Q: The target is SoxR, a bacterial redox-sensitive transcriptional activator, possibly just one domain of it: MPQIPEKIHELTVGQVAARSGAAVSALHFYESKGLISSRRTAGNQRRYSRDTLRRVAFVRAAQRVGIPLATIRAALAELPEERTP
The starting binder is a nanobody, numbered sequentially along its chain: QVQLVETGGGLVQPGGSLRLSCAASGFTFNIFGAGWARQVPGKGLEWVSYIMTETVTLYQDSVKGRFTISRDNAKSTVYLQMNSLKPEDTAVYYCATFTYDDENDSLTISWGQGTQVTVSS

A model of the two together, with the target as the first chain:
């Protein structure tokens, strides 16, 4: 049951996993390496922006073309906090 | 559909320069940007440089300081300025871009047909 569909712009880790095809463990790994980020709710649960789906897809694709993970992380770390439409 | 056309390859002497261009049609670059990979004779494909924003750029260590990637969003074009070229830079250079489809949560990698760069006396 969608609770607030007009205001929902954030995803749980399970929703990111289901939509991106990445395992939850892979998403935790990416976050631990600074490739994606989350915010915490008042209940201390992780929430990810919709832009996270695009970032996960990029990380996976960039790894496939041979860009090292450390290089991907360094580039993503130089970006300011993303504002996405 | 996205089409990528590379230009600017050719034969150049060691120490020389070339500027590669990659023009995209049917598409404007997004935050995932575009980049270059090269196929060195007798070896696999290796990445060279990638640009996400005009200020967020990536370079393979062997080209850092010699190559500069840039983009012109109004022309939907990505450039690779290659200076101080060495014989080991000889390769077919391919432009690549990543396009994310929000509707299907999928990412597509599009490749150009490649342009030959030969660095030789």
């Amino acid at each position: 049951m969608p609770q607030i569909p007009e205001k929902i712009h954030e995803l749980t880790v399970g929703q990111v996993a289901a939509r991106s095809g990445a395992a939850v463990s892979a998403l935790h790994f990416y976050e631990s390496k600074g490739l994606i980020s989350s915010r915490r709710t008042a209940g201390n649960q992780r929430r990810y922006s919709r832009d996270t789906l695009r970032r996960v897809a990029f990380v996976r694709a960039a790894q496939r073309v041979g860009i090292p993970l450390a290089t991907i992380r360094a580039a993503l770390a130089e970006l300011p906090e993303e504002r996405t439409p | 559909q996205v089409q990528l056309v590379e230009t600017g390859g050719g034969l150049v002497q060691p120490g020389g320069s070339l500027r590669l261009s990659c023009a995209a049609s049917g598409f404007t670059f997004n935050i995932f940007g575009a980049g270059w990979a090269r196929q060195v004779p007798g070896k696999g494909l290796e990445w060279v440089s990638y640009i996400m924003t005009e200020t967020v750029t990536l370079y393979q260590d062997s080209v850092k300081g010699r190559f500069t990637i840039s983009r012109d969003n109004a022309k939907s074009t990505v450039y690779l300025q290659m200076n101080s070229l060495k014989p080991e830079d000889t390769a077919v250079y391919y432009c690549a871009t990543f396009t994310y489809d929000d509707e299907n949560d999928s990412l597509t990698i599009s490749w150009g047909q490649g342009t030959q760069v030969t660095v030789s006396s």
Where do they meet?

A: On a mostly helical target surface. Binder CDR3 covers target A57, F58 and A61 and reaches R19 and R54, CDR2 lies against target F58, T71, A75 and L79, and framework tryptophans meet target V65, I67 and P68. All structures and changes in binding here are computed, not measured.

Q: Does I31A/Y50M/F98D in the binder improve affinity?

A: No, predicted affinity drops, and the model finds no reliable pose. Binder I31 and Y50 have little or no target contact, but F98 in CDR3 covers target F58, A61 and A62. A charge on that nonpolar patch is a plausible cause, though it is not tested alone.

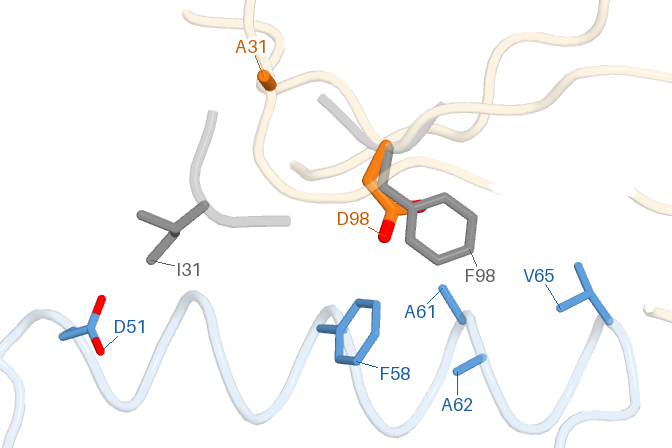
F98D and I31A overlaid on the earlier pose near target D51, F58, A61 and A62, with old side chains gray, new ones orange and target residues blue. Only one of the repeated predictions is pictured each time, with dashes for its possible hydrogen bonds; only those that persist from model to model count as bonds in the text.

Q: Suppose F32N/D105E were introduced. What would happen to binding?

A: Little change is predicted. CDR1 position 32 gives up its contacts with target R54 and F58, while the longer E105 in CDR3 keeps the salt bridge to target R19 and adds one to R50. Loss and gain may cancel.

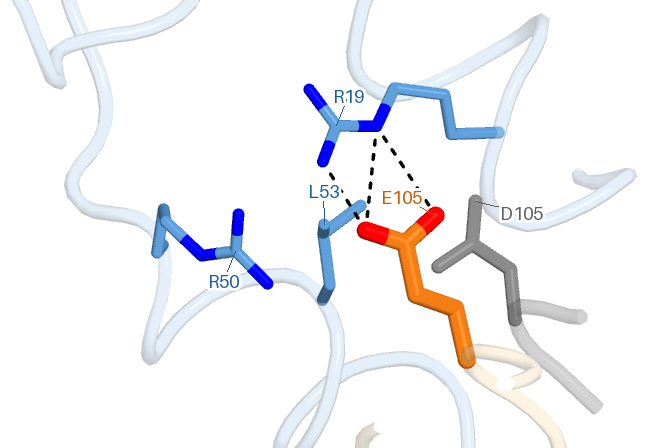
D105E with target R19, R50 and L53.

Q: What does T57K/N104G do to complex formation?

A: It is predicted to be favoured, so this variant becomes the template, the design that further replacements build on. Neither CDR2 position 57 nor the old N104 holds a steady contact, and G104 only grazes target L53 and R54. Binder Y100 gains a hydrogen bond to the target R54 backbone while leaving A57. Glycine may let CDR3 settle differently, but the contacts cannot apportion credit.

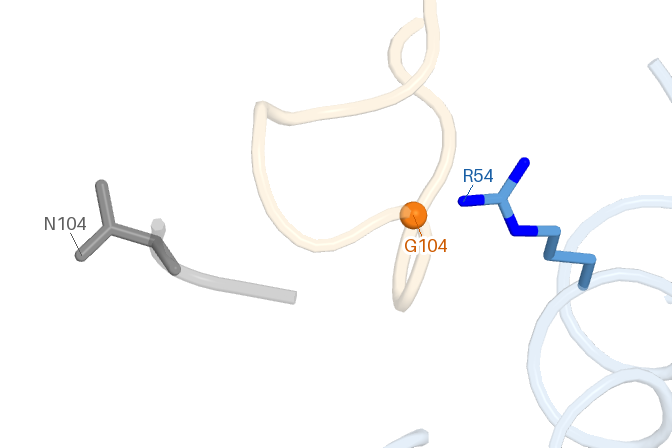
N104G near target R54, with the old binder overlaid on the new pose.

Q: How does F32L/G104R/D105G affect recognition of the target?

A: Predicted recognition suffers badly, with no dependable pose. In the template, binder F32 touches target F58, T84 and P85, and D105 pairs with target R19. The variant removes that acid and puts a bulky positive charge near target R54, either of which could hurt.

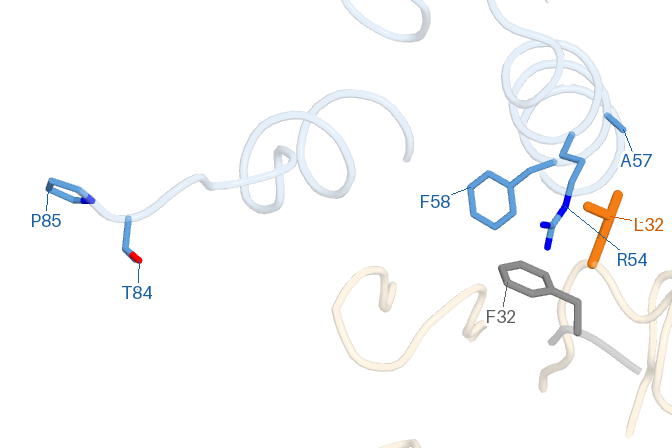
F32L with target R54, F58, T84 and P85.

Q: Would F32L/G104R/D105Y be worth keeping?

A: No, modelled binding declines steeply, again without a settled pose. Tyrosine can no more form the salt bridge to target R19 than glycine can. Since both variants share F32L/G104R, position 105 cannot be singled out.

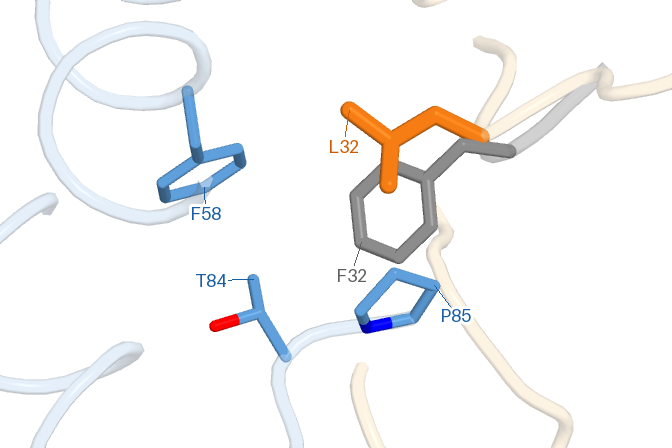
F32L overlaid on the earlier pose beside target F58, T84 and P85.

Q: Is T53N/L58E harmful or helpful to the complex?

A: Harmful, by prediction. In CDR2, binder position 53 trades a faint touch on target L79 for one on E78. Binder L58 rests on target T71 and A75; glutamate shifts to P68 and T71, hydrogen bonding to the latter. Binder W47, Y50 and V56 lose contacts, and the gains, including those of M52, apparently do not compensate.

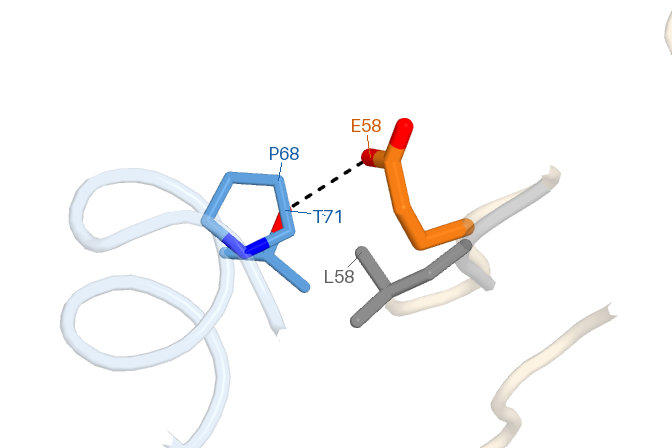
L58E near target P68 and T71, with the old binder overlaid on the new pose.

Q: Can you tell me whether F98Y/L107N improves affinity?

A: No, computed affinity falls sharply and no convincing complex emerges. In this template, binder F98 meets target V65, and L107 covers target A57, F58 and A61. Both replacements bring polar groups onto a hydrophobic surface, where they probably lack partners.

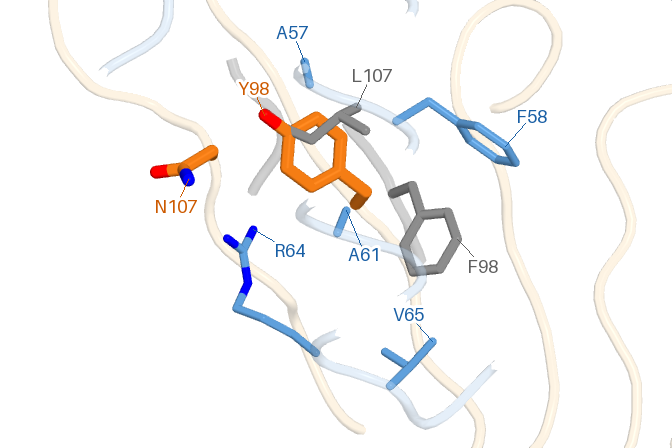
L107N and F98Y overlaid on the earlier pose by target A57, F58, A61 and V65.

Q: What would happen with Y50W/L58I/D105Q?

A: Binding is expected to weaken, and the pose becomes uncertain. Binder Y50 now lies against target V65 and I67, where tryptophan may be too large. Isoleucine reshapes the side chain facing target T71 and A75, and glutamine removes the charge paired with R19. Any of these could be responsible.

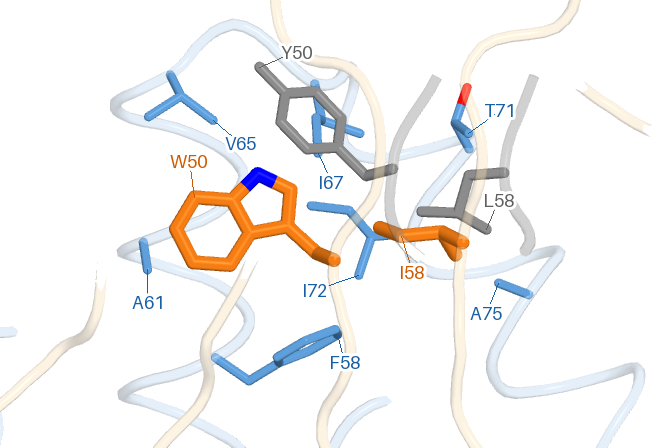
L58I and Y50W with target V65, I67, T71 and A75.

Q: Predict the outcome of G33R/M52L/T53L on complex formation.

A: It is predicted to be favoured, making this the template. Binder L52 keeps methionine's contact with target F58 and adds L79 and P85, while binder L53 lies against target L79 and R83, where threonine only brushed L79. In CDR1, R33, unlike glycine, reaches target P85 and hydrogen bonds to its backbone, as binder Y100 now does too. Together, the wider coverage seems to outweigh R33 sitting near the similarly charged target R54.

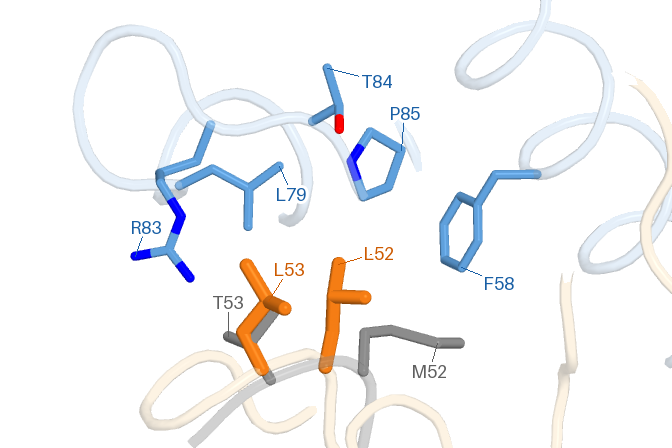
M52L and T53L with target F58, L79, R83 and P85.

Q: What is the effect of F98L/S106D/I109L on recognition?

A: It suffers greatly in the prediction. Binder position 98 keeps target F58 and A61 but loses A62. Position 109 goes from firm contact with target A61 to skimming A61 and R64, and position 106 loses its light touch on target A57. CDR3 seems to fit this helix less snugly, although both leucines are hydrophobic.

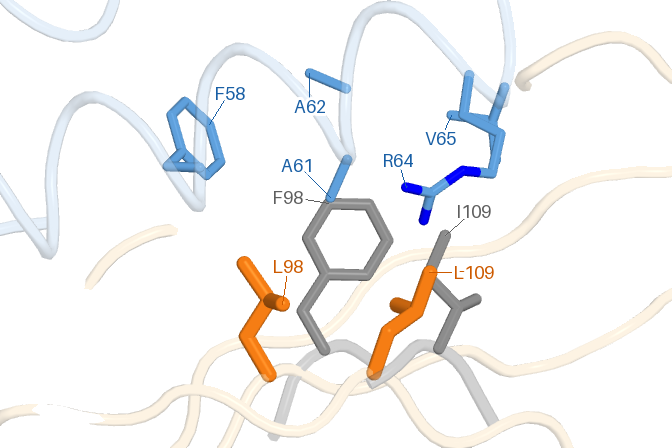
F98L and I109L with target F58, A61, A62 and R64.

Q: If Y50L were adopted, would it be worth keeping?

A: Yes, predicted binding improves, and it joins the template. This CDR2 side chain moves from target V65 and I67 to F58, which binder F98 lets go. As a lone replacement, it earns the credit. A compact, branched side chain may fit best here, although the methionine and tryptophan variants carry other changes too.

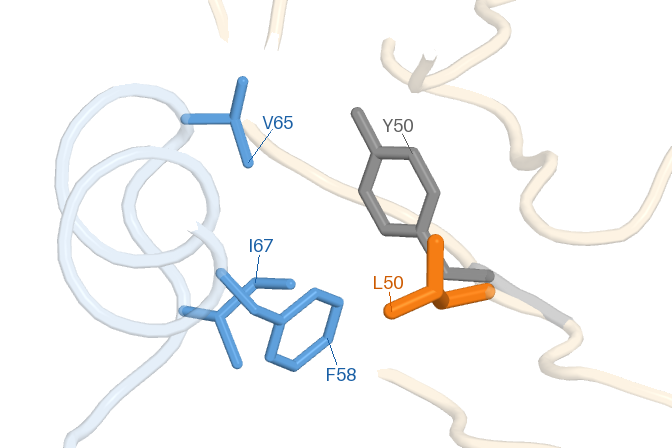
Y50L with target F58, V65 and I67.

Q: Does R33D/V56R harm or help the complex?

A: It is predicted to be very harmful, leaving no trustworthy pose. Binder R33 rests against target P85, which the short aspartate may not reach. Binder V56 sits against target A75 and E78, and arginine may be too bulky there despite the nearby acid.

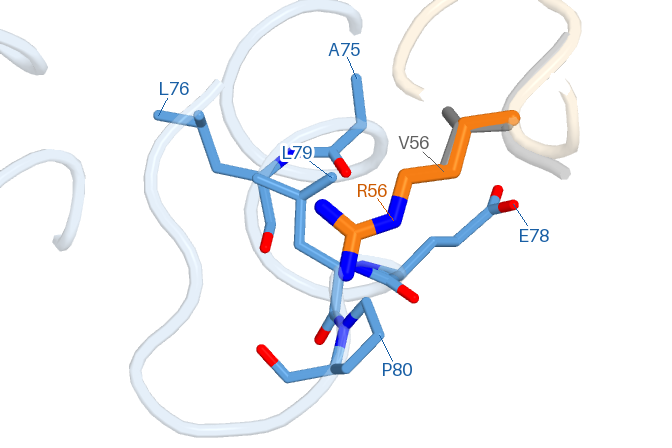
V56R overlaid on the earlier pose near target A75, E78 and L79.

Q: Does A34T improve affinity?

A: No, predicted affinity is steady, and the template stays. Neither side chain at this CDR1 position makes lasting target contact. Binder F98 regains target F58, with no evident benefit.

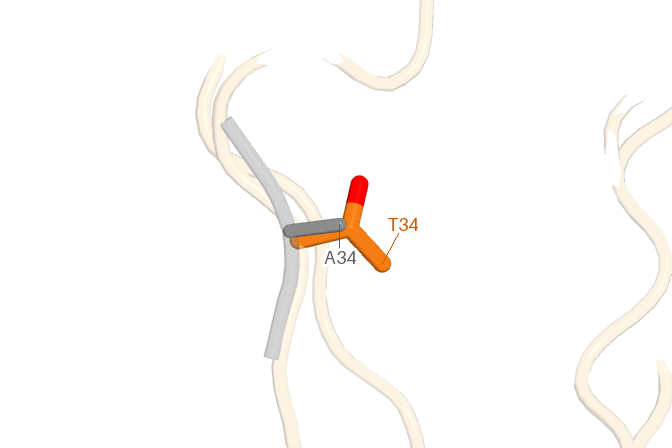
A34T, with no target residue close enough to draw.

Q: Suppose F98I/L107A/I109V were introduced. What then?

A: Binding is predicted to improve, and this becomes the template. Binder I98 spans target F58, A61 and A62, where phenylalanine in the previous template reaches only A61. V109 sits firmly on target A61 and V65, which isoleucine only grazes. A107 gives up target F58 and A61 but keeps A57 and a backbone hydrogen bond to R64. Binder L50 shifts to target I67. Three smaller side chains may let CDR3 nestle closer, though their separate effects are unknown.

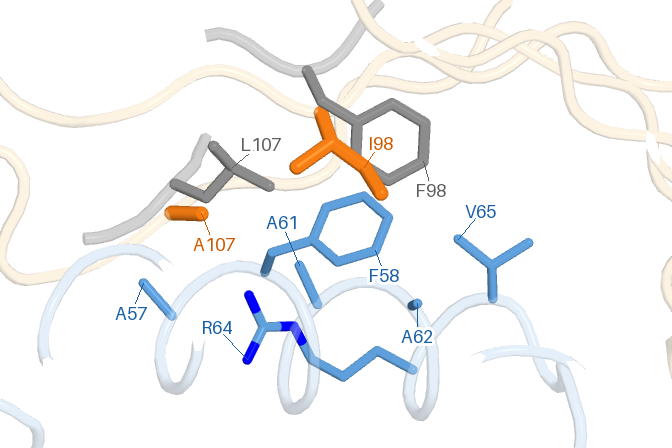
L107A and F98I with target A57, F58, A61, A62 and R64.

Q: How would I98L/Y100R affect complex formation?

A: It is predicted to be strongly disfavoured. Binder L98 retains only target F58. Binder Y100 contacts target R54, A57 and P85 and hydrogen bonds to the backbones of R54 and P85; arginine keeps only contact with R54, a like charge. Binder E54 also loses its salt bridge to target R83. Both replacements shed contacts, so both may contribute.

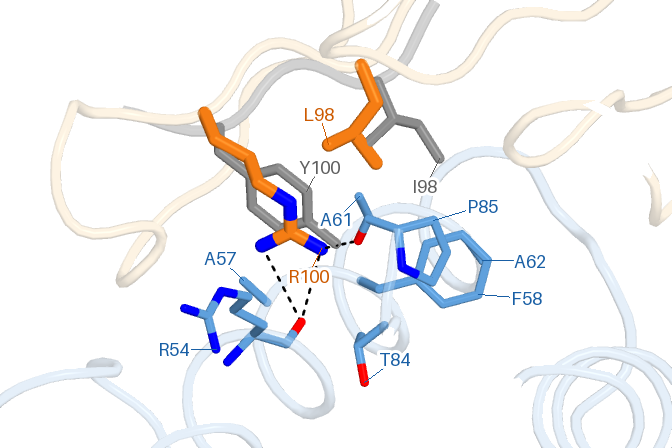
Y100R and I98L with target R54, A57, F58, A61, A62 and P85.

Q: What does T55S/D102S do to recognition?

A: It looks essentially the same in the model, so the template stands. Neither binder position has steady target contact before or after. D102 pairs with target R54 in the starting design, but not in this template.

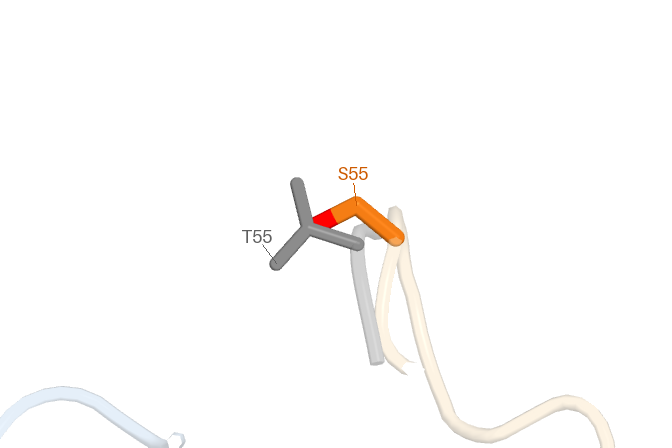
T55S, with no target residue near enough to show.

Q: Which design comes out best?

A: The one carrying G33R/Y50L/M52L/T53L/T57K/F98I/N104G/L107A/I109V. It is predicted to bind far better than the start, with a confidently modelled interface: QVQLVETGGGLVQPGGSLRLSCAASGFTFNIFRAGWARQVPGKGLEWVSLILLETVKLYQDSVKGRFTISRDNAKSTVYLQMNSLKPEDTAVYYCATITYDDEGDSATVSWGQGTQVTVSS

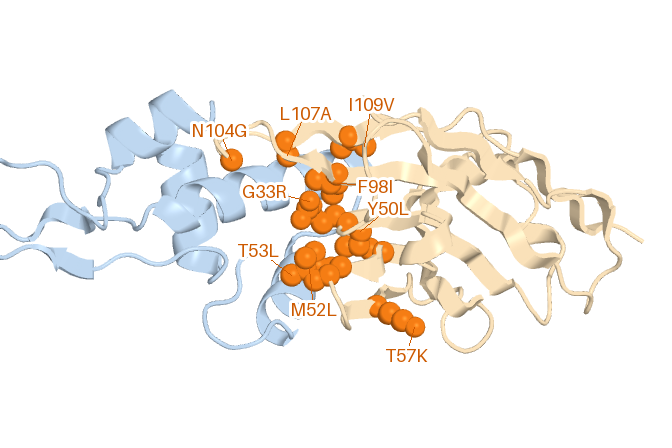
The final complex, target pale blue and binder pale orange, with side chains that differ from the start as orange spheres.

Q: What does this target want from a binder?

A: The predictions favour closely fitted nonpolar side chains over target A57, F58, A61, A62 and V65, supplied by binder I98, A107 and V109. Binder L50 and framework W47 and W111 cover target V65 to T71, while L52, L53, V56 and L58 cover the stretch from target A75 to P85.

Around that core, they favour binder Y100 for its ring and hydrogen bonds, R33 beside target F58, glycine at 104, an acid at 105 facing target R19, and E54 facing target R83. Binder positions 34, 55 and 102 tolerate the small replacements tried.

They disfavour variants with polar groups at binder 98 or 107, leucine at 98, added charge at 56 or 58, arginine at 100 or 104, or no acid at 105. Those replacements all come in combinations, so each warning is an inference.